# Supplementary Note: Computed Mutations in an Antibody Fv Against a Bacterial Macro Domain-Containing Protein

The target was a macro domain-containing protein from Bacillota; the sequence shown may be one domain of it.

Target: MSNNKTQEERLDYLVEGFKADSDEYKEIQTPNSTEDKRRILRSLMNIRMPKELSSDVMKVQDEYLLERAAEKGVVNLSDIPVIRDGLSIWQGDITRLSVDVIVNAANSQMLGCFVPMHTCIDNCIHTFAGVQLRAECYRQMNELRMRL

The modelled site mixed oily residues (Ile28, Ile40, Leu44, Ile47, Met49, Pro50, Phe114, Pro116) with acidic Glu24 and Glu27, basic Arg39 and Arg145, and the aromatic Tyr25 and Tyr138. The binder was an antibody Fv, whose heavy chain lay mainly against Met49, Pro50 and Tyr138 and whose light chain covered Tyr25, Glu24, Glu27 and Phe114.

Starting binder, VH then VL: VH: DVQLQESGPSLVKPSQTLSLTCSVTGDSITSDWWSWIRKFPGNRLEYMGYVDYGGGAYYNPSLKSRISITRDTSKNQYYLDLNSVTTEDTATYYCANYNLKYWGQGTLVTVSA VL: DIVLTQSPATLSVTPGNSVSLSCRASQSVDILFHWYQQKSHESPRLLIKAATVLESGIPSRFSGSGSGTDFTLSINSVETEDFGMYFCQQRSGLATTFGGGTKLEIK

Predicted complex (target, then binder):
């Protein structure tokens, strides 16, 4: 019952939610096409400082991103030919892989790439994990600084 | 109704450390991220860096390891330290919030023997 | 780095006339772009945010247009208090940069 939104309705909800969350961008015009809405949503997520997000917006974001992952095609480990015991080679977008761990080429700040729509792996990982990844990375880095 | 005010010396000798204070009133410094910007003679603006909610900092790579931005939440102040200054660091220094909506009045710092 | 090139460097205008100031980015910054005014002996003042949105308290004779790489600030019927420096700024990522400025002066 709580998951009654279509993917289009989720996209619209998130664009307005992330606009309202931004002092600088809350008054911009929302484009009409699905692809342009996806671009603006990703841009707003990419530039967002690490801060808490309302639980309602976060729930819809997680539902939206899960469906986006399915739309892009999830690649299971069993779908990748094994070269040697425990070793495979695969070329593609690693955010599509159904694996336990991925490696990020992060910078020393650990907050992800803030460049909107950037294609680097750091931007992609933060985009498809949702804004809570940046917030968690920030919390952990602050704890590390306090202990040093 | 946020107000920012820079304070510190107006003259610094080469090779010394330039140290400035920004006093913030009308809001808690834990509510935003806070920046330092400078304007050189000839009107070129340079973003220097910021301190965040938790006291972490970002620094413009052009300043390398010469810069430090810190804060004291009990005084509602944040600070700029710029080491090993030269005459090319002569500029008007501004404090501002992260999105550069609220600015201090600026303070001219001259680096001269 | 994203370079912002402002033109002209100096613009002389008689009060009452209208002007346009240009800023060009070396690569697309979409609408992550802002305009500031700085009068003599004052701090910068935010005029236009997100390329086109007038900041609260800014007179309606100011307007912004553009997206991507080419941006324009327009002042309709310039008033004497409008003379000073105008800077563009991009915020595409953490490394914000400013244009070199346009000086608006009385003709």
């Amino acid at each position: 019952m709580s998951n009654n939104k279509t993917q289009e309705e989720r996209l619209d909800y998130l664009v307005e939610g992330f606009k309202a969350d931004s002092d600088e961008y809350k008054e911009i015009q929302t484009p009409n096409s699905t692809e342009d809405k996806r671009r603006i949503l990703r841009s707003l997520m990419n530039i967002r400082m690490p801060k808490e997000l309302s639980s309602d917006v976060m729930k819809v974001q997680d539902e939206y991103l899960l469906e986006r992952a399915a739309e892009k095609g999830v690649v299971n480990l069993s779908d990748i030919p094994v070269i040697r015991d425990g070793l495979s080679i695969w070329q593609g977008d690693i955010t599509r892989l159904s694996v336990d761990v991925i490696v990020n080429a992060a910078n020393s700040q650990m907050l992800g790439c803030f460049v909107p729509m950037h294609t680097c792996i750091d931007n992609c990982i933060h985009t498809f994990a949702g804004v809570q990844l940046r917030a968690e990375c920030y919390r952990q880095m602050n704890e590390l600084r306090m202990r040093l | 109704d946020v107000q920012l005010q820079e304070s510190g010396p107006s003259l610094v000798k080469p090779s010394q450390t330039l140290s400035l204070t920004c006093s913030v009133t009308g809001d808690s410094i834990t509510s935003d991220w806070w920046s330092w910007i400078r304007k050189f003679p000839g009107n070129r603006l340079e973003y220097m860096g910021y301190v965040d909610y938790g006291g972490g900092a970002y620094y413009n790579p052009s300043l390398k390891s010469r810069i430090s931005i810190t804060r004291d939440t009990s005084k509602n102040q944040y600070y700029l330290d710029l080491n090993s200054v030269t005459t090319e660091d002569t500029a008007t220094y501004y404090c501002a919030n992260y999105n550069l909506k609220y600015w201090g009045q600026g303070t001219l710092v001259t680096v001269s023997a | 780095d994203i370079v912002l090139t402002q033109s002209p460097a100096t613009l002389s205008v008689t009060p009452g006339n209208s002007v346009s100031l240009s800023c060009r980015a070396s690569q697309s910054v979409d609408i992550l772009f802002h305009w500031y005014q700085q009068k003599s002996h004052e701090s910068p003042r935010l005029l236009i945010k997100a390329a086109t949105v007038l900041e609260s308290g800014i007179p309606s004779r100011f307007s912004g247009s553009g997206s991507g790489t080419d941006f324009t600030l327009s002042i309709n019927s310039v008033e004497t208090e409008d003379f000073g420096m105008y800077f563009c700024q991009q915020r595409s990522g953490l490394a914000t940069t400013f244009g070199g400025g346009t000086k608006l002066e009385i003709k």

Numbering is sequential along each chain. Residues marked heavy-chain or light-chain belong to the binder; all others belong to the target. Structures and binding effects alike were computed estimates, still to be confirmed by experiment. Each trial was built on the baseline, the best design so far, which was replaced only when a variant was predicted to be better.

## 1. Trial 1

The mutations were light-chain Ile31Trp, Val53Arg and Leu94Phe. Together they were predicted to be very harmful, and the baseline was kept. In the baseline, Ile31 packed against Ile28, Val53 against Glu27 and Leu94 against Phe114. The model gave no reliable placement for the variant, so its contacts could not be read, nor could the blame be divided among the three.

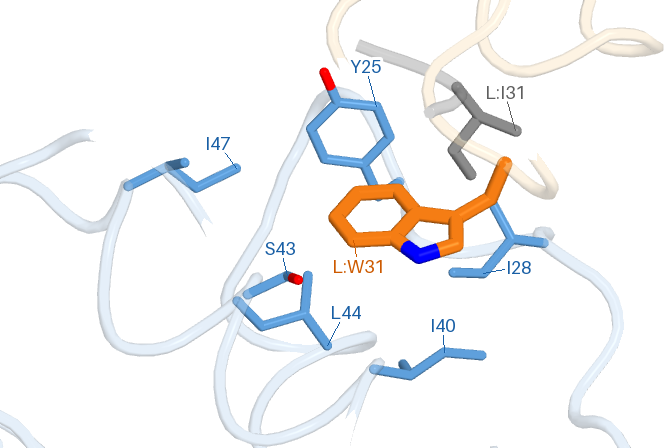
Light-chain Ile31Trp, with the old side chain in gray, the new one in orange and target residues, including Tyr25, Ile28 and Leu44, in blue. These views use one predicted model apiece and draw its polar contacts as dashes; a bond that most other predictions lack is treated as absent in the text.

## 2. Trial 2

Heavy-chain Tyr53Leu was combined with light-chain Ala50Trp and Val53Thr. The variant was much less likely to bind, by the model, and was not carried forward. Heavy-chain Tyr53 had lain against Tyr138, light-chain Ala50 against Tyr25 and light-chain Val53 against Glu27. Replacing small Ala50 with bulky tryptophan may have crowded Tyr25, but without a dependable pose this stayed a guess.

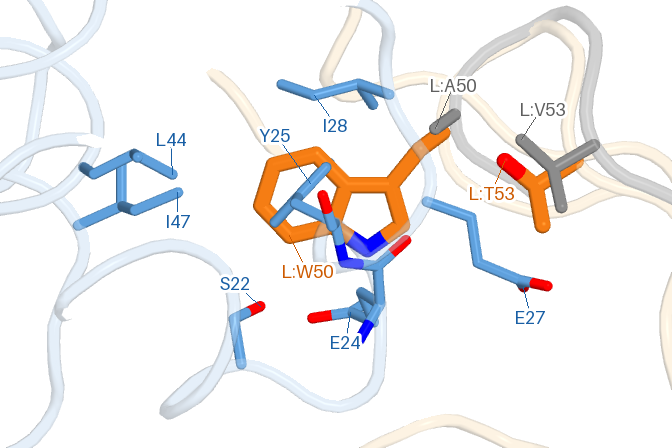
Light-chain Ala50Trp and Val53Thr, laid onto the earlier design's pose, near Tyr25, Glu27 and Ile28.

## 3. Trial 3

The only mutation was light-chain Lys49Gln, a framework change. The modelled interaction became far weaker, and the baseline stood. Lys49 had formed a salt bridge with Glu27. Glutamine is polar but uncharged, so it could not replace that pairing; this probably contributed, though the uncertain pose left the size of the loss unexplained.

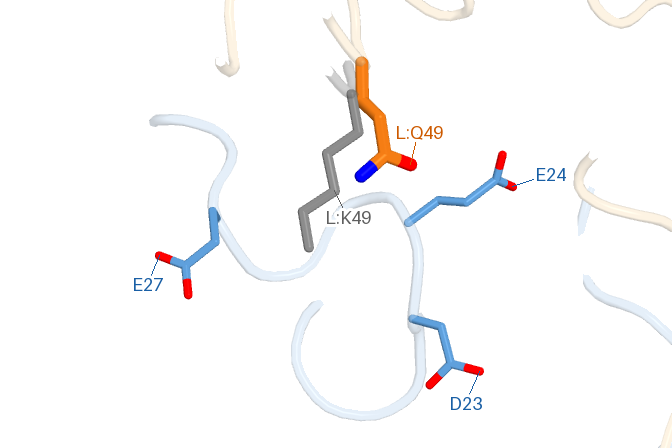
Light-chain Lys49Gln beside Asp23, Glu24 and Glu27.

## 4. Trial 4

Three neighbouring mutations were made in the third light-chain loop: Ser92Gly, Ala95Pro and Thr96Asn. This set, too, was predicted to be very harmful and was dropped. Ser92 had only grazed Val115 and Pro116, while Ala95 and Thr96 had no steady contact with the target. Lost contacts therefore did not explain the result. Glycine and proline alter backbone flexibility, so a disturbed loop was one possible reason.

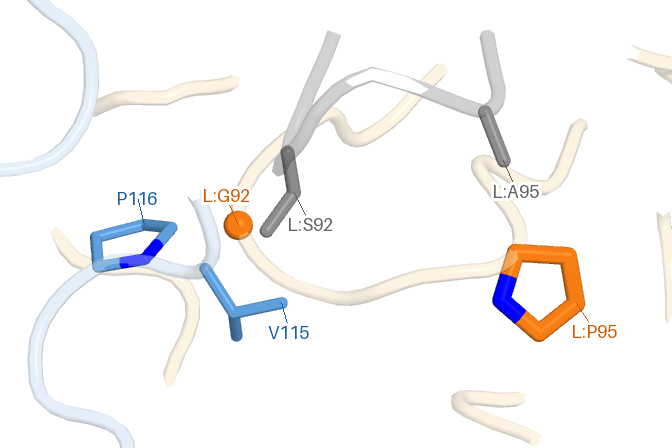
Light-chain Ser92Gly and Ala95Pro near Val115 and Pro116.

## 5. Trial 5

Heavy-chain Tyr53Gln and Tyr98Arg were joined by light-chain Ser92Thr. The combination was predicted to be harmless but no improvement, so the baseline remained. Gln53 exchanged tyrosine's packing on Tyr138 for a hydrogen bond from its own backbone to that residue. Arg98 still packed on Met49, and Thr92 now rested on Pro116. Heavy-chain Trp33 also reached Tyr138, whereas light-chain His34 lost its hydrogen bond to Glu24. These gains and losses may have roughly cancelled.

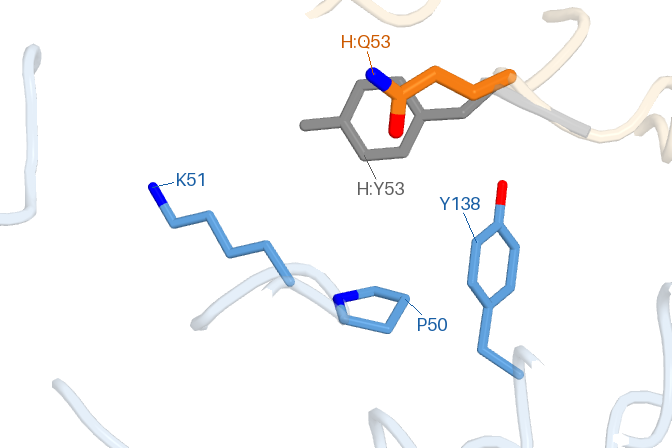
Heavy-chain Tyr53Gln near Pro50, Lys51 and Tyr138.

## 6. Trial 6

The mutations were heavy-chain Asp52Trp and light-chain Ser92Leu and Leu94Phe. By the model, this variant was less likely to bind, and it was set aside. Asp52 had both hydrogen-bonded to and packed on Tyr138. Tryptophan could not preserve the acid's charge, which may have mattered, but the pose was unreliable and the two light-chain mutations were equally open to blame.

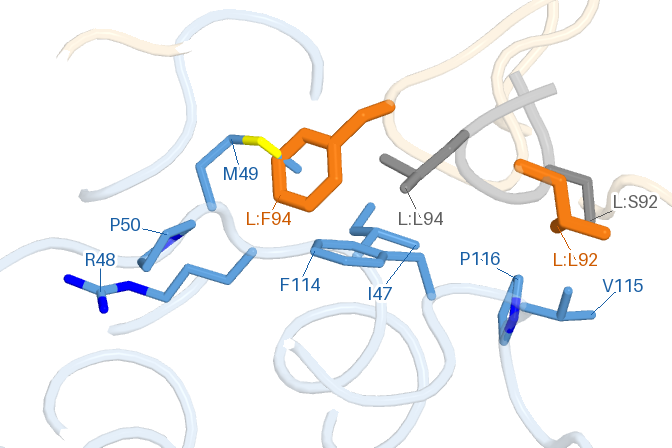
Light-chain Ser92Leu and Leu94Phe, laid onto the earlier design's pose, near Met49, Phe114 and Pro116.

## 7. Trial 7

Light-chain Ile31Trp was tested alone. Predicted binding was about the same, and the baseline was unchanged. Where Ile31 had touched only Ile28, Trp31 packed on Tyr25, Ile28, Ile40, Ser43 and Leu44. The binder shifted, however: His34 lost its contacts with Glu24 and Tyr25, and Lys49 its salt bridge with Glu27, while Leu94 gained packing on His118. The large aromatic side chain suited this oily patch, but the polar losses probably offset its benefit.

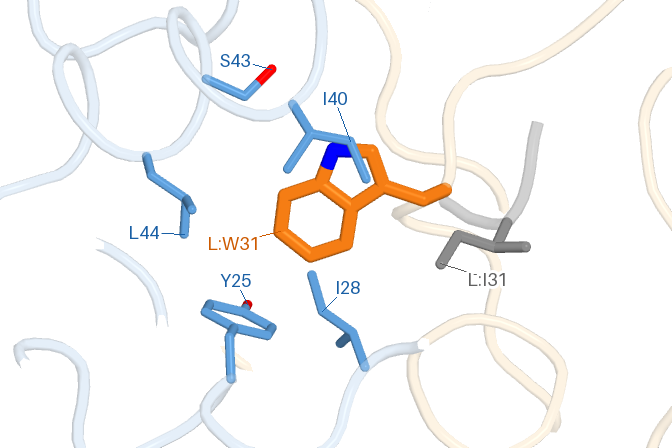
Light-chain Ile31Trp, with the old binder laid onto the new pose, among Tyr25, Ile28, Ile40, Ser43 and Leu44.

## 8. Trial 8

Heavy-chain Tyr53Phe and Tyr98Phe were combined with light-chain Gly93Leu. The modelled interaction weakened greatly, and the variant was rejected. The two tyrosines had packed on Tyr138 and Met49 respectively, and Gly93 had brushed Phe114, Val115 and Pro116. Phenylalanine keeps the aromatic ring, so the known contacts gave no clear reason for so large a drop, and no trustworthy pose was available to settle it.

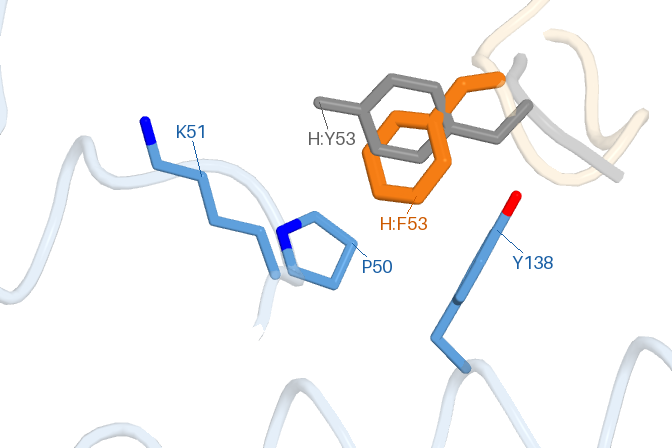
Heavy-chain Tyr53Phe, laid onto the earlier design's pose, near Pro50, Lys51 and Tyr138.

## 9. Trial 9

This trial joined heavy-chain Asp52Asn and Tyr98Gln to light-chain Leu94Phe. It was predicted to be very harmful, leaving the baseline in place. Asn52 removed the negative charge of a residue that had engaged Tyr138, and Gln98 removed an aromatic ring that had packed on Met49. Either change could have contributed, but the model offered no firm pose and the effects were not separated.

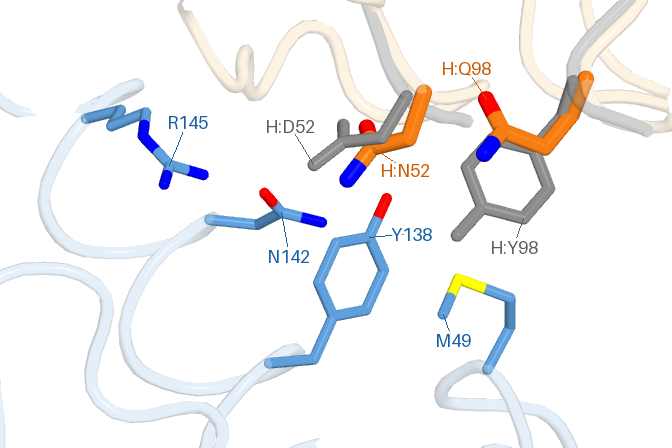
Heavy-chain Asp52Asn and Tyr98Gln, laid onto the earlier design's pose, near Met49, Tyr138 and Arg145.

## 10. Trial 10

Three light-chain mutations were made together: Ile31Trp, His34Lys and Ser92Trp. The set was predicted to be helpful and became the new baseline. Trp31 packed on Tyr25, Ile28, Leu44 and Ile47; Lys34 replaced a hydrogen bond to Glu24 with a salt bridge; and Trp92 packed on Val115 and Pro116, which Ser92 had only grazed. Heavy-chain Ala57 gained a backbone hydrogen bond to Gln109. Light-chain Lys49 and Arg91 lost their salt bridges with Glu27 and Glu24. Greater oily contact and a new charge pair plausibly outweighed those losses, though the three mutations' shares were unknown.

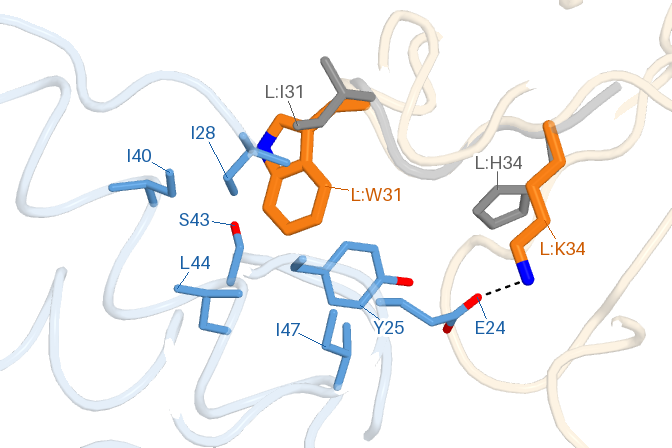
Light-chain Ile31Trp and His34Lys near Glu24, Tyr25, Ile28 and Leu44.

## 11. Trial 11

To the new baseline were added light-chain Asp30Glu, Val53Phe and Gly93Ser. The variant was less likely to bind, by the model, and was not kept. Glu30 preserved Asp30's salt bridge with Arg39, and Phe53 extended Val53's packing from Glu27 to Ile28 and Gln29. Ser93 lost the slight contact Gly93 had made with Phe114, Val115 and Pro116. The contacts did not account for the decline: added packing had not brought better predicted binding.

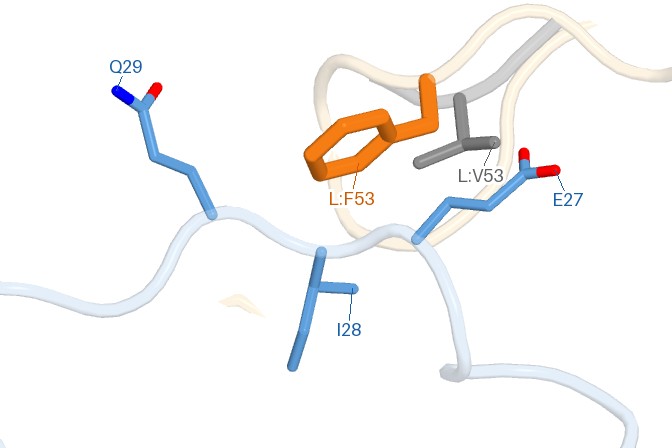
Light-chain Val53Phe near Glu27, Ile28 and Gln29.

## 12. Trial 12

Heavy-chain Tyr50Phe and Gly55Asn were paired with light-chain Asp30Asn. No real change in binding was predicted, so the baseline stood. Uncharged Asn30 lost the salt bridge with Arg39 and merely skimmed Ser43. Residue 50 had no steady contact before or after, and Asn55 just reached Arg145. Elsewhere, heavy-chain Trp33 gained Leu111 and Tyr53 gained Met49, while Asp52 lost its hydrogen bond to Tyr138. The new packing may have compensated for the polar losses.

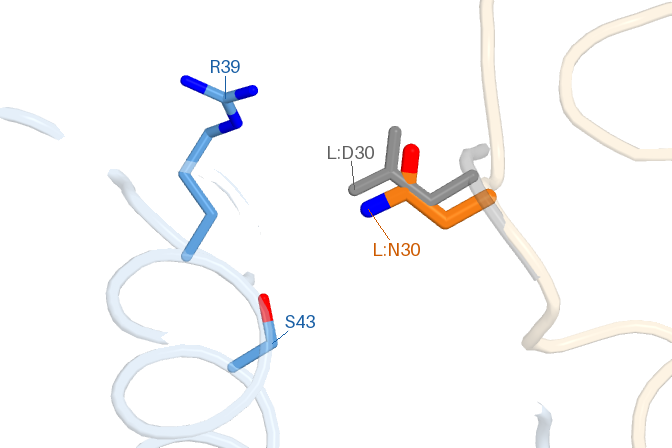
Light-chain Asp30Asn near Arg39 and Ser43.

## 13. Trial 13

Light-chain Lys34Tyr was made alone. It was predicted to be harmful, and Lys34 was retained. Tyr34 hydrogen-bonded to Glu24 and Tyr25 but, being uncharged, could not keep lysine's salt bridge with Glu24. Light-chain Arg91 took up a salt bridge with Glu24, yet heavy-chain Asp52 lost its hydrogen bond to Tyr138. The missing positive charge at position 34 was the likeliest reason.

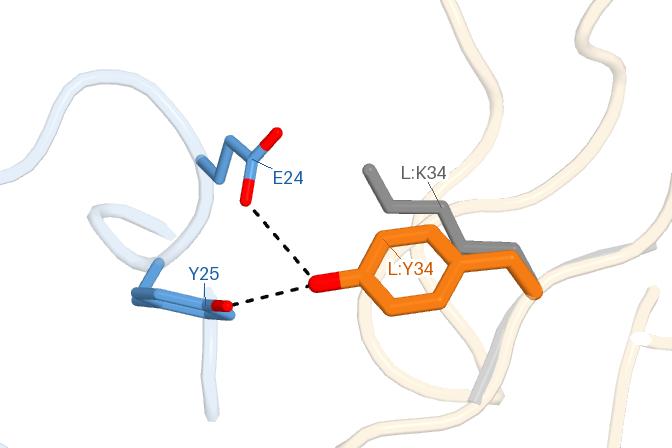
Light-chain Lys34Tyr near Glu24 and Tyr25.

## 14. Trial 14

The single mutation was heavy-chain Tyr53Ser. The modelled interaction grew stronger, and this variant became the baseline. Tyr53 had packed on Tyr138 and bonded to it through its backbone; Ser53 kept a backbone hydrogen bond and added another hydrogen bond in place of the packing. Heavy-chain Trp33 gained packing on Leu111 and Phe114 and a hydrogen bond to Tyr138. Asp52 lost its hydrogen bond to Tyr138, and Ala57 its bond to Gln109. The smaller serine may have left room for Trp33 to engage more fully.

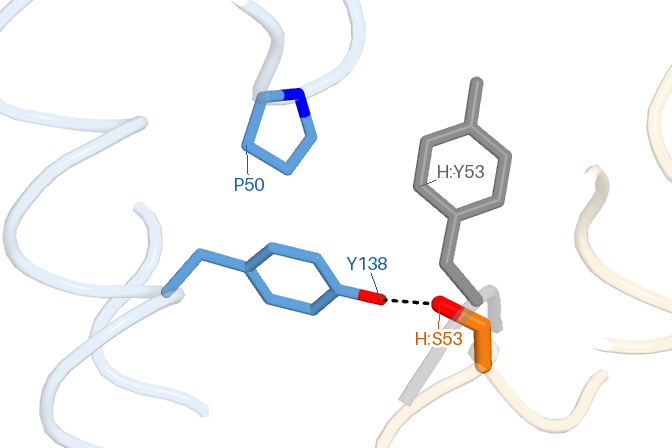
Heavy-chain Tyr53Ser near Pro50 and Tyr138.

## 15. Trial 15

Heavy-chain Gly54Val was tested alone. It was predicted to be harmful, and the baseline was retained. Gly54 had only skimmed Tyr138, Asn142 and Arg145. Val54 packed on Tyr138, Met141 and Arg145 and made a backbone hydrogen bond to Arg145, but Trp33 lost both its packing on and its hydrogen bond to Tyr138, and Asp52 lost its packing there. Valine's extra bulk probably disturbed these neighbours.

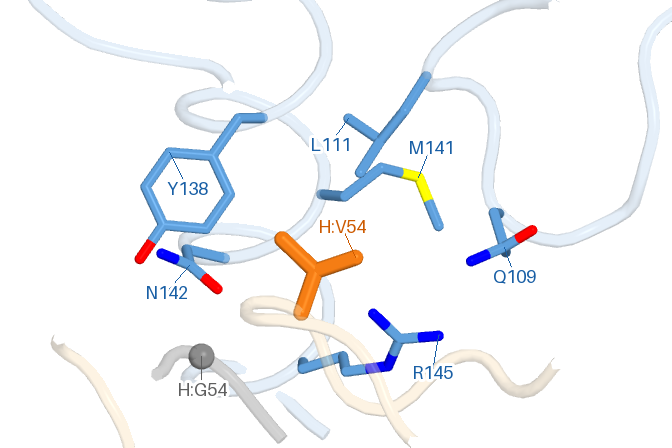
Heavy-chain Gly54Val near Tyr138, Met141, Asn142 and Arg145.

## Final design and lessons

The best design was that of Trial 14, carrying light-chain Ile31Trp, His34Lys and Ser92Trp with heavy-chain Tyr53Ser. It was predicted to bind far better than the start, with moderate confidence in its interface.

Final binder, VH then VL: VH: DVQLQESGPSLVKPSQTLSLTCSVTGDSITSDWWSWIRKFPGNRLEYMGYVDSGGGAYYNPSLKSRISITRDTSKNQYYLDLNSVTTEDTATYYCANYNLKYWGQGTLVTVSA VL: DIVLTQSPATLSVTPGNSVSLSCRASQSVDWLFKWYQQKSHESPRLLIKAATVLESGIPSRFSGSGSGTDFTLSINSVETEDFGMYFCQQRWGLATTFGGGTKLEIK

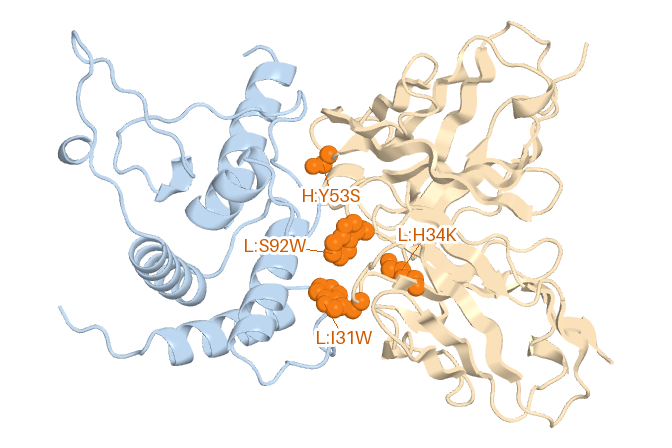
The whole final complex, with the target in pale blue, the binder in pale orange and side chains that differ from the start as orange spheres.

The predictions favored a large aromatic side chain at light-chain position 31, over Tyr25, Ile28, Ile40, Leu44 and Ile47, though only alongside suitable partners: Trp31 alone was neutral. They favored a positive charge at light-chain 34 to pair with Glu24. Tryptophan at light-chain 92 suited Pro116, but its benefit was never isolated.

On the heavy chain, the predictions favored small, polar serine at position 53, with Trp33 spanning Met49, Pro50, Leu111, Phe114 and Tyr138. Glycine was best kept at 54, where added bulk cost neighbouring contacts. Asp52 was also worth keeping, although its replacements were tested only in combinations.

Light-chain Lys49 called for caution: glutamine was predicted to be very harmful, yet the salt bridge with Glu27 was absent from better designs. The Asp30 salt bridge with Arg39 appeared useful but not essential. Phenylalanine at light-chain 94 and every substitution tried at light-chain 53 occurred only in losing combinations, so avoiding them is reasonable but unproven. Above all, new contacts were predicted to help only when they did not cost the interface more elsewhere.